User: The target is Golgi SNAP receptor complex member 1, from Malvoideae.

Target sequence: MTDPNLDLQESGWEELRREARKIEGDLDVKLSSYAKLGARFTQGAYLDTGSPTVGSSRSWKSMEMEIQSLLEKLLDINDAMSRCAASAASTTSVTQKLARHRDILHEFTQVYLLSTL

Starting minibinder: SREAAERVERYFKRIREILSKKISEKNLRYFEKLADFLLEAFKQGSPNFKRQVRLVKRNYMQYDPKNKELKELFEKIIEEGDQ

In silico complex, binder last:
């Protein structure tokens, strides 16, 4: 099975997947940091006796905006990958990879929104 | 308003019904949790409500992309987020 991907290469499938994996990695790190920082804010009011909370609050909100921006960018990339796959004959490998990227995006979206209370 | 929140709740319940025919039970449970949070965010007047609903719309429309009713339901929820 060597050549079903020629049309996909011309449409930038490999580049889109590489971008998706990069953004997925960034989201994984940022969502972990976001959850950790959010927990500190729910507890930190009684632990943080000498620090101004303005800097910490701004950091968490800045991270929230970054995560939203990354999720929107990942949505755009997943849509582009779907268009690439639809315009080429789908193989089992392409279909599985697309489904995995969609599942990852879905999980990140849910984790993010459920953590923003 | 209470009436707007009731409309938003009905739109999400209808979306859940449509999605139940297209997605797994695991995925549907995640949608239900998101819908509950978004309804509460709407009731509280969250400034991020519309952007968050658009994220959910883009995420879930992929499972039935030509469904006009599904698209319109999400759009009605977003419109309720307009003052």
């Amino acid at each position: 099975m060597t050549d079903p991907n020629l049309d996909l290469q011309e449409s930038g499938w490999e580049e889109l997947r590489r971008e998706a994996r990069k953004i997925e990695g960034d989201l994984d790190v940022k969502l972990s940091s976001y959850a950790k920082l959010g927990a500190r804010f729910t507890q930190g009011a009684y632990l943080d006796t000498g620090s101004p909370t303005v800097g910490s609050s701004r950091s968490w909100k800045s991270m929230e905006m970054e995560i939203q921006s990354l999720l929107e960018k990942l949505l755009d990339i997943n849509d582009a990958m779907s268009r690439c796959a639809a315009s080429a004959a789908s193989t089992t490998s392409v279909t599985q990879k697309l489904a995995r990227h969609r599942d990852i995006l879905h999980e990140f979206t849910q984790v993010y929104l459920l953590s923003t209370l | 308003s209470r009436e707007a929140a009731e409309r938003v709740e009905r739109y999400f319940k209808r979306i859940r019904e449509i999605l139940s025919k297209k997605i797994s039970e695991k995925n549907l449970r995640y949608f239900e949790k998101l819908a509950d949070f978004l309804l509460e965010a709407f009731k509280q007047g969250s400034p991020n409500f519309k952007r968050q609903v658009r994220l959910v719309k883009r995420n879930y429309m992929q499972y039935d992309p030509k469904n006009k009713e599904l698209k319109e339901l999400f759009e009605k929820i977003i419109e309720e987020g307009d003052q």

Reply: All structures and binding effects here are computed predictions, not laboratory measurements.

User: Binder R51 rests against target Q68. Relative to the starting template, is the R51->K variant a tighter or a looser binder?

Reply: Neither; predicted affinity is about the same, so the template stays. Lysine only grazes target Q68, and binder K33 and Y60 lose their links to target L114 and Q110. These contacts seem dispensable here.

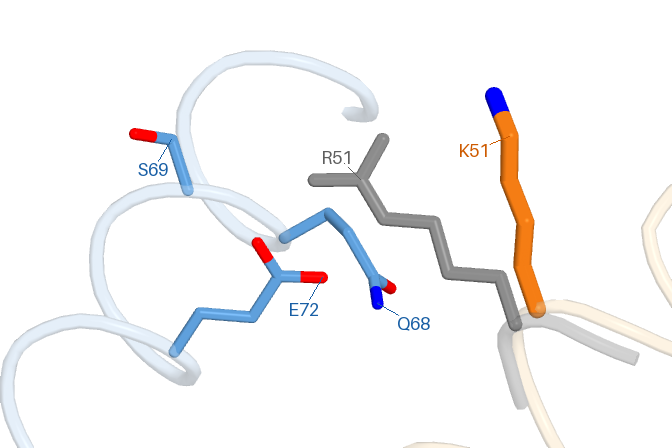
R51->K near target Q68, S69 and E72, with the old side chain gray, the new one orange and target residues blue. Here and below, any dashes link polar atoms that lie close in one sampled model; the text counts only contacts that most of the models share.

User: Binder L34, in helix 2, touches target Q110 and L113, while L55, in helix 3, touches target L71. Suppose L34->Y/L55->E were introduced. What would happen to binding?

Reply: It is predicted to weaken, with no reliable bound pose. Putting a charge against a target leucine is a plausible cost, but the mutations' effects cannot be separated.

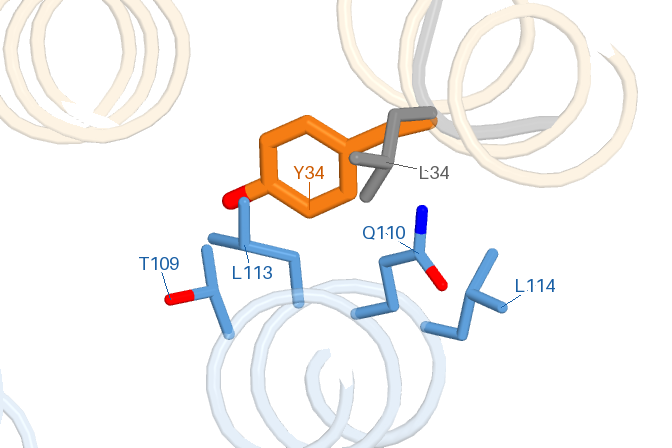
L34->Y, laid onto the template's pose, near target T109, Q110, L113 and L114.

User: Binder F31 grazes target Q110, and binder R58 lies on target L75 while forming salt bridges with D76 and D79. True or false: with F31->N/R58->M, the binder no longer binds as well as the template.

Reply: True, it is predicted to bind less well, and its placement is uncertain. Methionine cannot form salt bridges, and losing the phenylalanine could loosen the binder's own fold. Either may contribute.

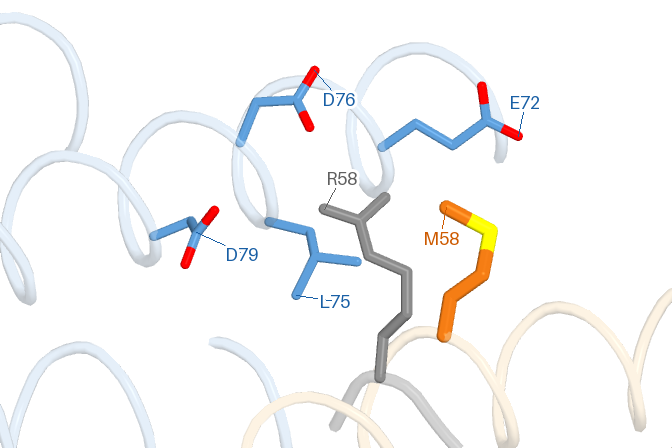
R58->M near target E72, L75, D76 and D79.

User: Tell me plainly whether L55->V, at the leucine touching target L71, helps or harms binding.

Reply: It harms predicted binding, and no dependable pose emerges. Valine is still hydrophobic, but it is shorter and less suited to helices, so it may fill this spot poorly.

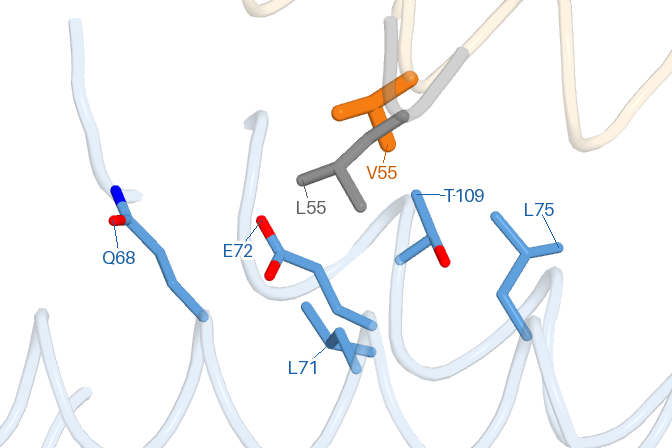
L55->V near target L71, E72, L75 and T109.

User: Binder R51 touches target Q68, and binder Y60 sits against target H106 and hydrogen-bonds to Q110. Does the R51->Q/Y60->F variant outperform the template?

Reply: Yes, it outperforms in the prediction and becomes the template. Q51 touches and hydrogen-bonds to target Q68, while F60 keeps the contact with target H106 without the hydroxyl's bond. Binder N27 gains a hydrogen bond to target D103, and binder K33 leaves target L114. Pairing amides at position 51 may help, but neither mutation is tested alone.

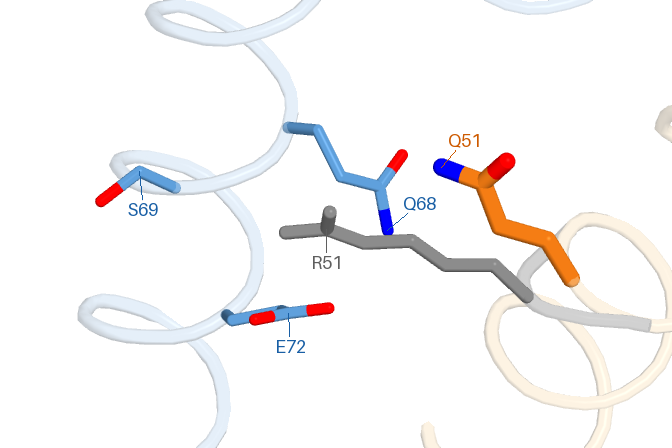
R51->Q near target Q68, S69 and E72.

User: Binder L55 now touches target L71, T109 and Y112, and binder N59 nestles against and hydrogen-bonds to target H106 and T109. Is L55->I/N59->L an upgrade?

Reply: No, a predicted downgrade, without a trustworthy pose. Leucine cannot replace the amide's hydrogen bonds, and isoleucine branches closer to the backbone than the original leucine. Either could spoil the fit.

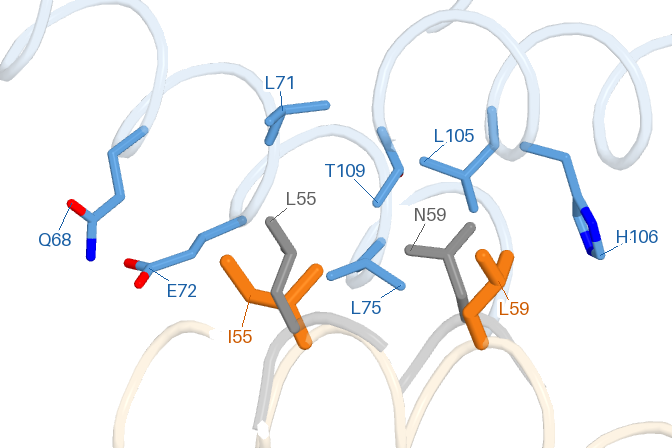
L55->I/N59->L near target L71, L75, H106 and T109.

User: Binder R58 still lies on target L75 and pairs with D76 and D79. Is the R58->L variant tighter or looser than the template?

Reply: Looser, by prediction, and its docking is unresolved. Leucine could offer hydrophobic contact, so the loss suggests that arginine's charge and reach matter at this acidic patch.

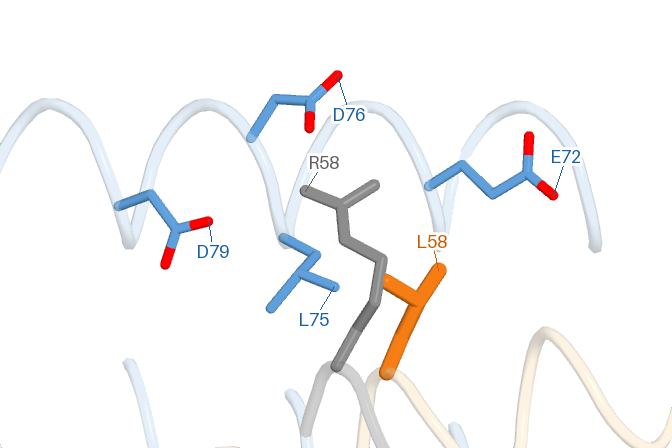
R58->L near target E72, L75, D76 and D79.

User: Binder K26, in helix 2, just brushes target D103 and E107. What would happen with K26->E?

Reply: Binding is expected to weaken, and the complex has no clear arrangement. Glutamate probably repels those acidic residues, since charge acts even without close packing.

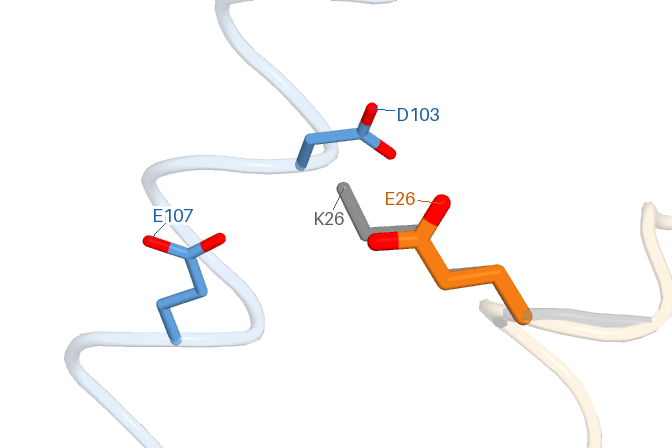
K26->E, laid onto the template's pose, near target D103 and E107.

User: Binder S46 sits in a loop, with no consistent target contact. True or false: with S46->N, binding falls below the template's.

Reply: False; it is predicted to bind better, and this becomes the template. N46 makes no consistent contact either. Binder N59 gains packing with target L105, while binder Q51 loses its packing with target Q68. The contacts do not clearly explain the gain.

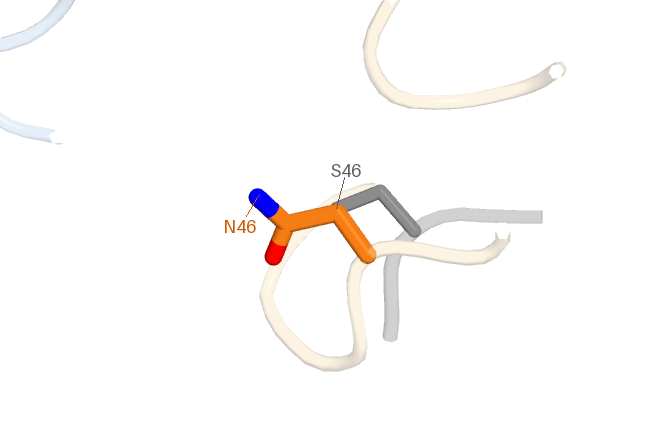
S46->N, with no target residue close enough to draw.

User: Binder N27, in helix 2, now only skims target D103 and H106. Does N27->E help or harm?

Reply: It harms modelled binding. E27 hydrogen-bonds to target H106, and binder Q51 and Y63 gain contacts, but binder L55 loses target Y112, and binder N59 loses target L105 and its hydrogen bond to T109. An acid near target D103 may unsettle the interface.

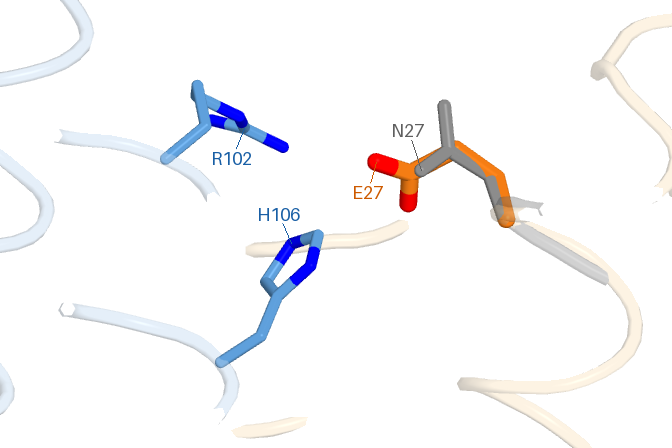
N27->E near target R102 and H106, with the old binder laid onto the new pose.

User: Binder N59 fits against target L105, H106 and T109, hydrogen-bonding to H106 and T109. Does the N59->H variant outperform the template?

Reply: No, it is predicted to underperform by a wide margin, with no credible pose. The ring is probably too bulky, or wrongly shaped, for a site that suits a small amide.

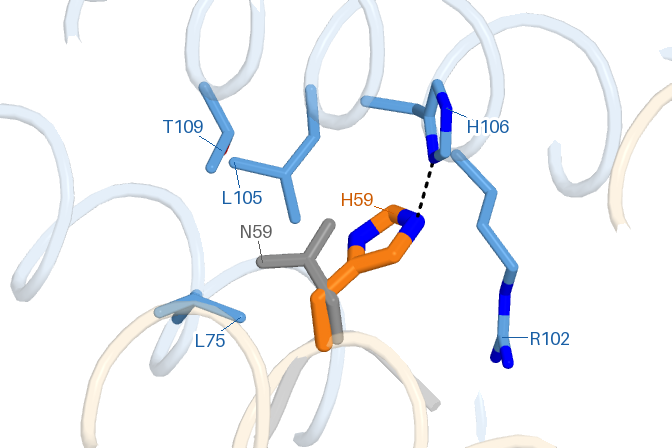
N59->H near target L75, L105, H106 and T109.

User: Binder L55 touches target L71 and Y112, while binder R58 covers target L75 and pairs with E72, D76 and D79. Is L55->Y/R58->W an upgrade?

Reply: No, a large predicted downgrade, and the binder cannot be placed reliably. Big rings may crowd this face of helix 3, and tryptophan removes the charge. Each mutation's share is unknown.

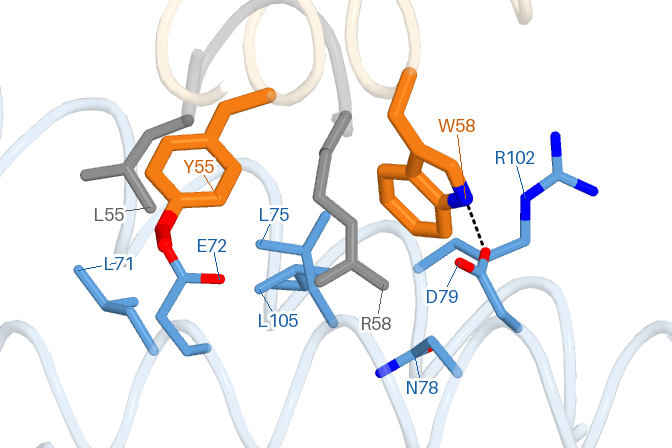
L55->Y/R58->W near target L71, E72, L75 and D79.

User: Binder Y63, in helix 3, leans on target R102 and H106 and hydrogen-bonds to the latter. Is the Y63->L variant tighter or looser?

Reply: Looser, as computed. L63 keeps only target R102. Binder N59 and Q62 gain contacts with target L75, but N59 loses packing with target T109, and binder R58 loses its salt bridge to target D79. Tyrosine's reach and hydroxyl probably help hold target H106.

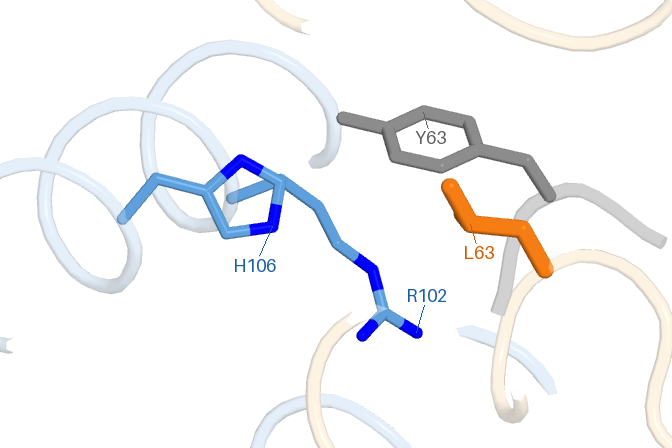
Y63->L near target R102 and H106.

User: Binder L34 now rests on target T109 and Q110. Suppose L34->S were introduced. What would happen?

Reply: Predicted binding improves greatly, making this the template. Serine hardly reaches target Q110 and L113, but its helix 2 neighbors engage: binder Y30 gains a backbone hydrogen bond to target Q110, and binder L38 and E40 meet target L113 and L117, respectively. Binder N59 and Y63 lose some packing. Helix 2 may settle more favorably against the target.

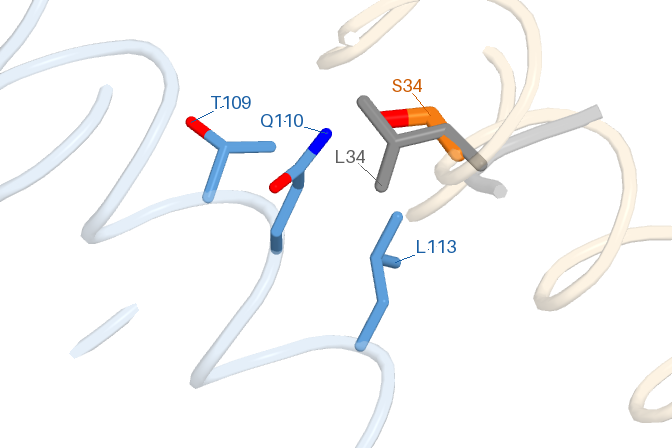
L34->S near target T109, Q110 and L113.

User: Take that lightly touching serine. True or false: with S34->F, the binder no longer binds as well as the template.

Reply: False; it is predicted to bind about as well, and the template keeps serine. F34 contacts target H106, T109, Q110 and L113, and helix 3 gains packing, while binder Y30, K33 and L38 lose contacts. The changes may offset each other. Small size alone therefore cannot explain serine's advantage over leucine.

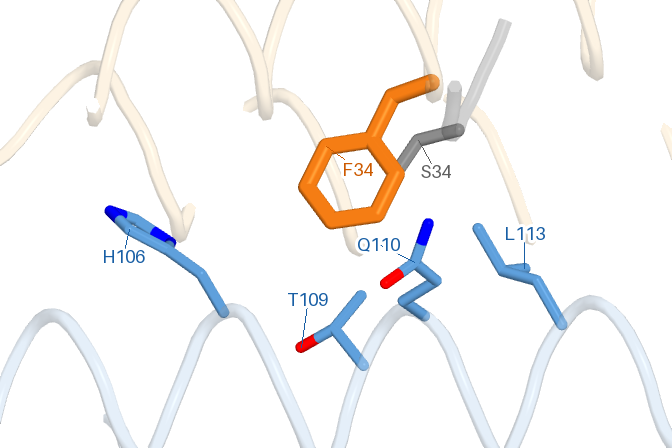
S34->F near target H106, T109, Q110 and L113.

User: Binder A41, in helix 2, scarcely reaches target L117. Tell me plainly whether A41->Q helps or harms.

Reply: It harms predicted binding severely. Glutamine still only grazes target L117. Binder L55 gains target T109, but binder Y30, F37 and L38 lose packing with target Q110, L117 and L113, respectively. The longer polar side chain may disturb how helix 2 sits.

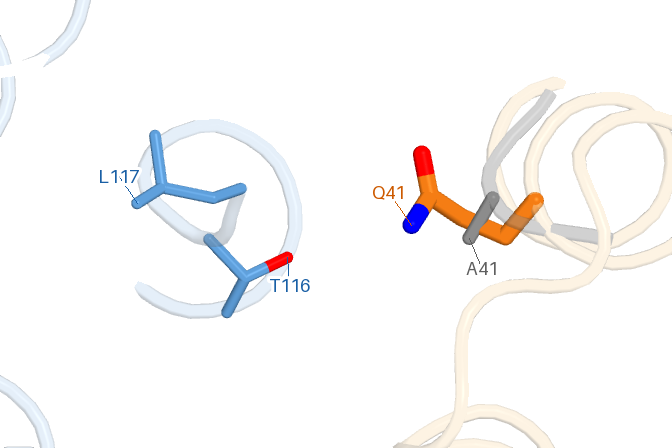
A41->Q near target T116 and L117.

User: Binder K26 now forms a salt bridge with target D103. Binder Y30 lies across target H106, E107 and Q110, with a hydrogen bond to E107 and a backbone one to Q110. Does K26->H/Y30->F outperform the template?

Reply: No, its computed binding is far worse. H26 has no lasting target contact, and F30 keeps the packing but not the hydrogen bonds. Binder L38, E40 and Q52 also lose contacts. Giving up polar links to the target's acids probably matters, though neither mutation is isolated.

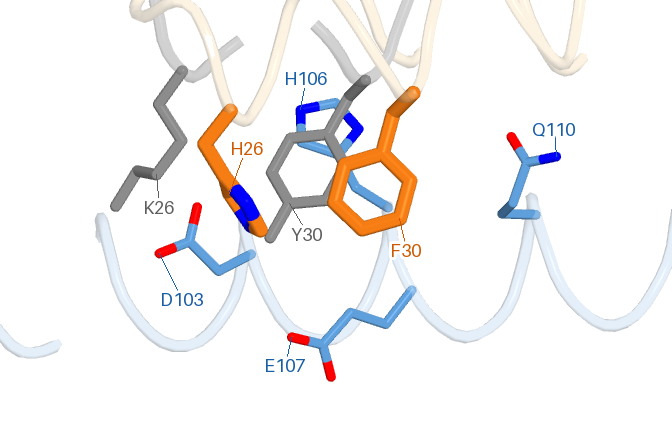
K26->H/Y30->F near target D103, H106, E107 and Q110.

User: Binder Y30 has those same contacts, and binder L55 touches target L71, E72 and Y112. Is Y30->F/L55->V an upgrade?

Reply: No, a predicted downgrade. F30 loses only the hydrogen bond to target E107, while V55 retains just target Y112. Binder S34 and N48 gain hydrogen bonds, but K33, L38 and E40 lose packing. L55->V alone is unfavorable in an earlier template, so the cost of removing the hydroxyl remains uncertain.

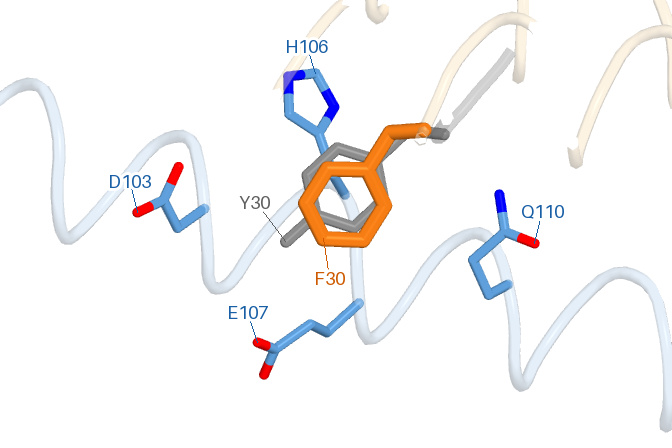
Y30->F near target D103, H106, E107 and Q110.

User: Which variant ranks best overall?

Reply: The template carrying L34->S/S46->N/R51->Q/Y60->F. It is predicted to bind far better than the start, with a confidently modelled interface.

Final sequence: SREAAERVERYFKRIREILSKKISEKNLRYFEKSADFLLEAFKQGNPNFKQQVRLVKRNFMQYDPKNKELKELFEKIIEEGDQ

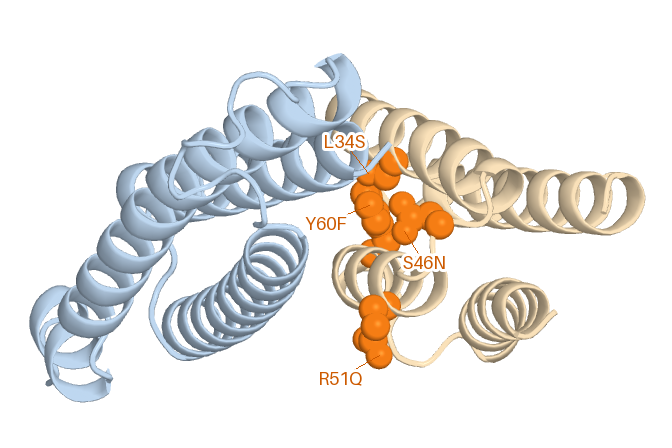
The final complex, with the target pale blue, the binder pale orange and side chains that differ from the start as orange spheres.

User: What does this target want from a binder?

Reply: On binder helix 3, the predictions favor arginine at 58 for target E72, D76 and D79, leucine at 55 against target L71 and Y112, and a small amide at 59 and tyrosine at 63 beside target H106. Binder Q51 and F60 are favored as a pair.

On helix 2, they favor lysine at 26 and tyrosine at 30, facing target D103 and E107. Binder F37 and L38 cover the target's leucine patch around L113, with a small alanine at 41 nearby. Position 34 accepts serine or phenylalanine. The loop favors asparagine at 46, which hydrogen-bonds to the backbone of target T116 in the final model.

The predictions disfavor acids at binder positions 26 and 27, glutamine at 41, valine at 55, an uncharged residue at 58, histidine at 59 and leucine at 63.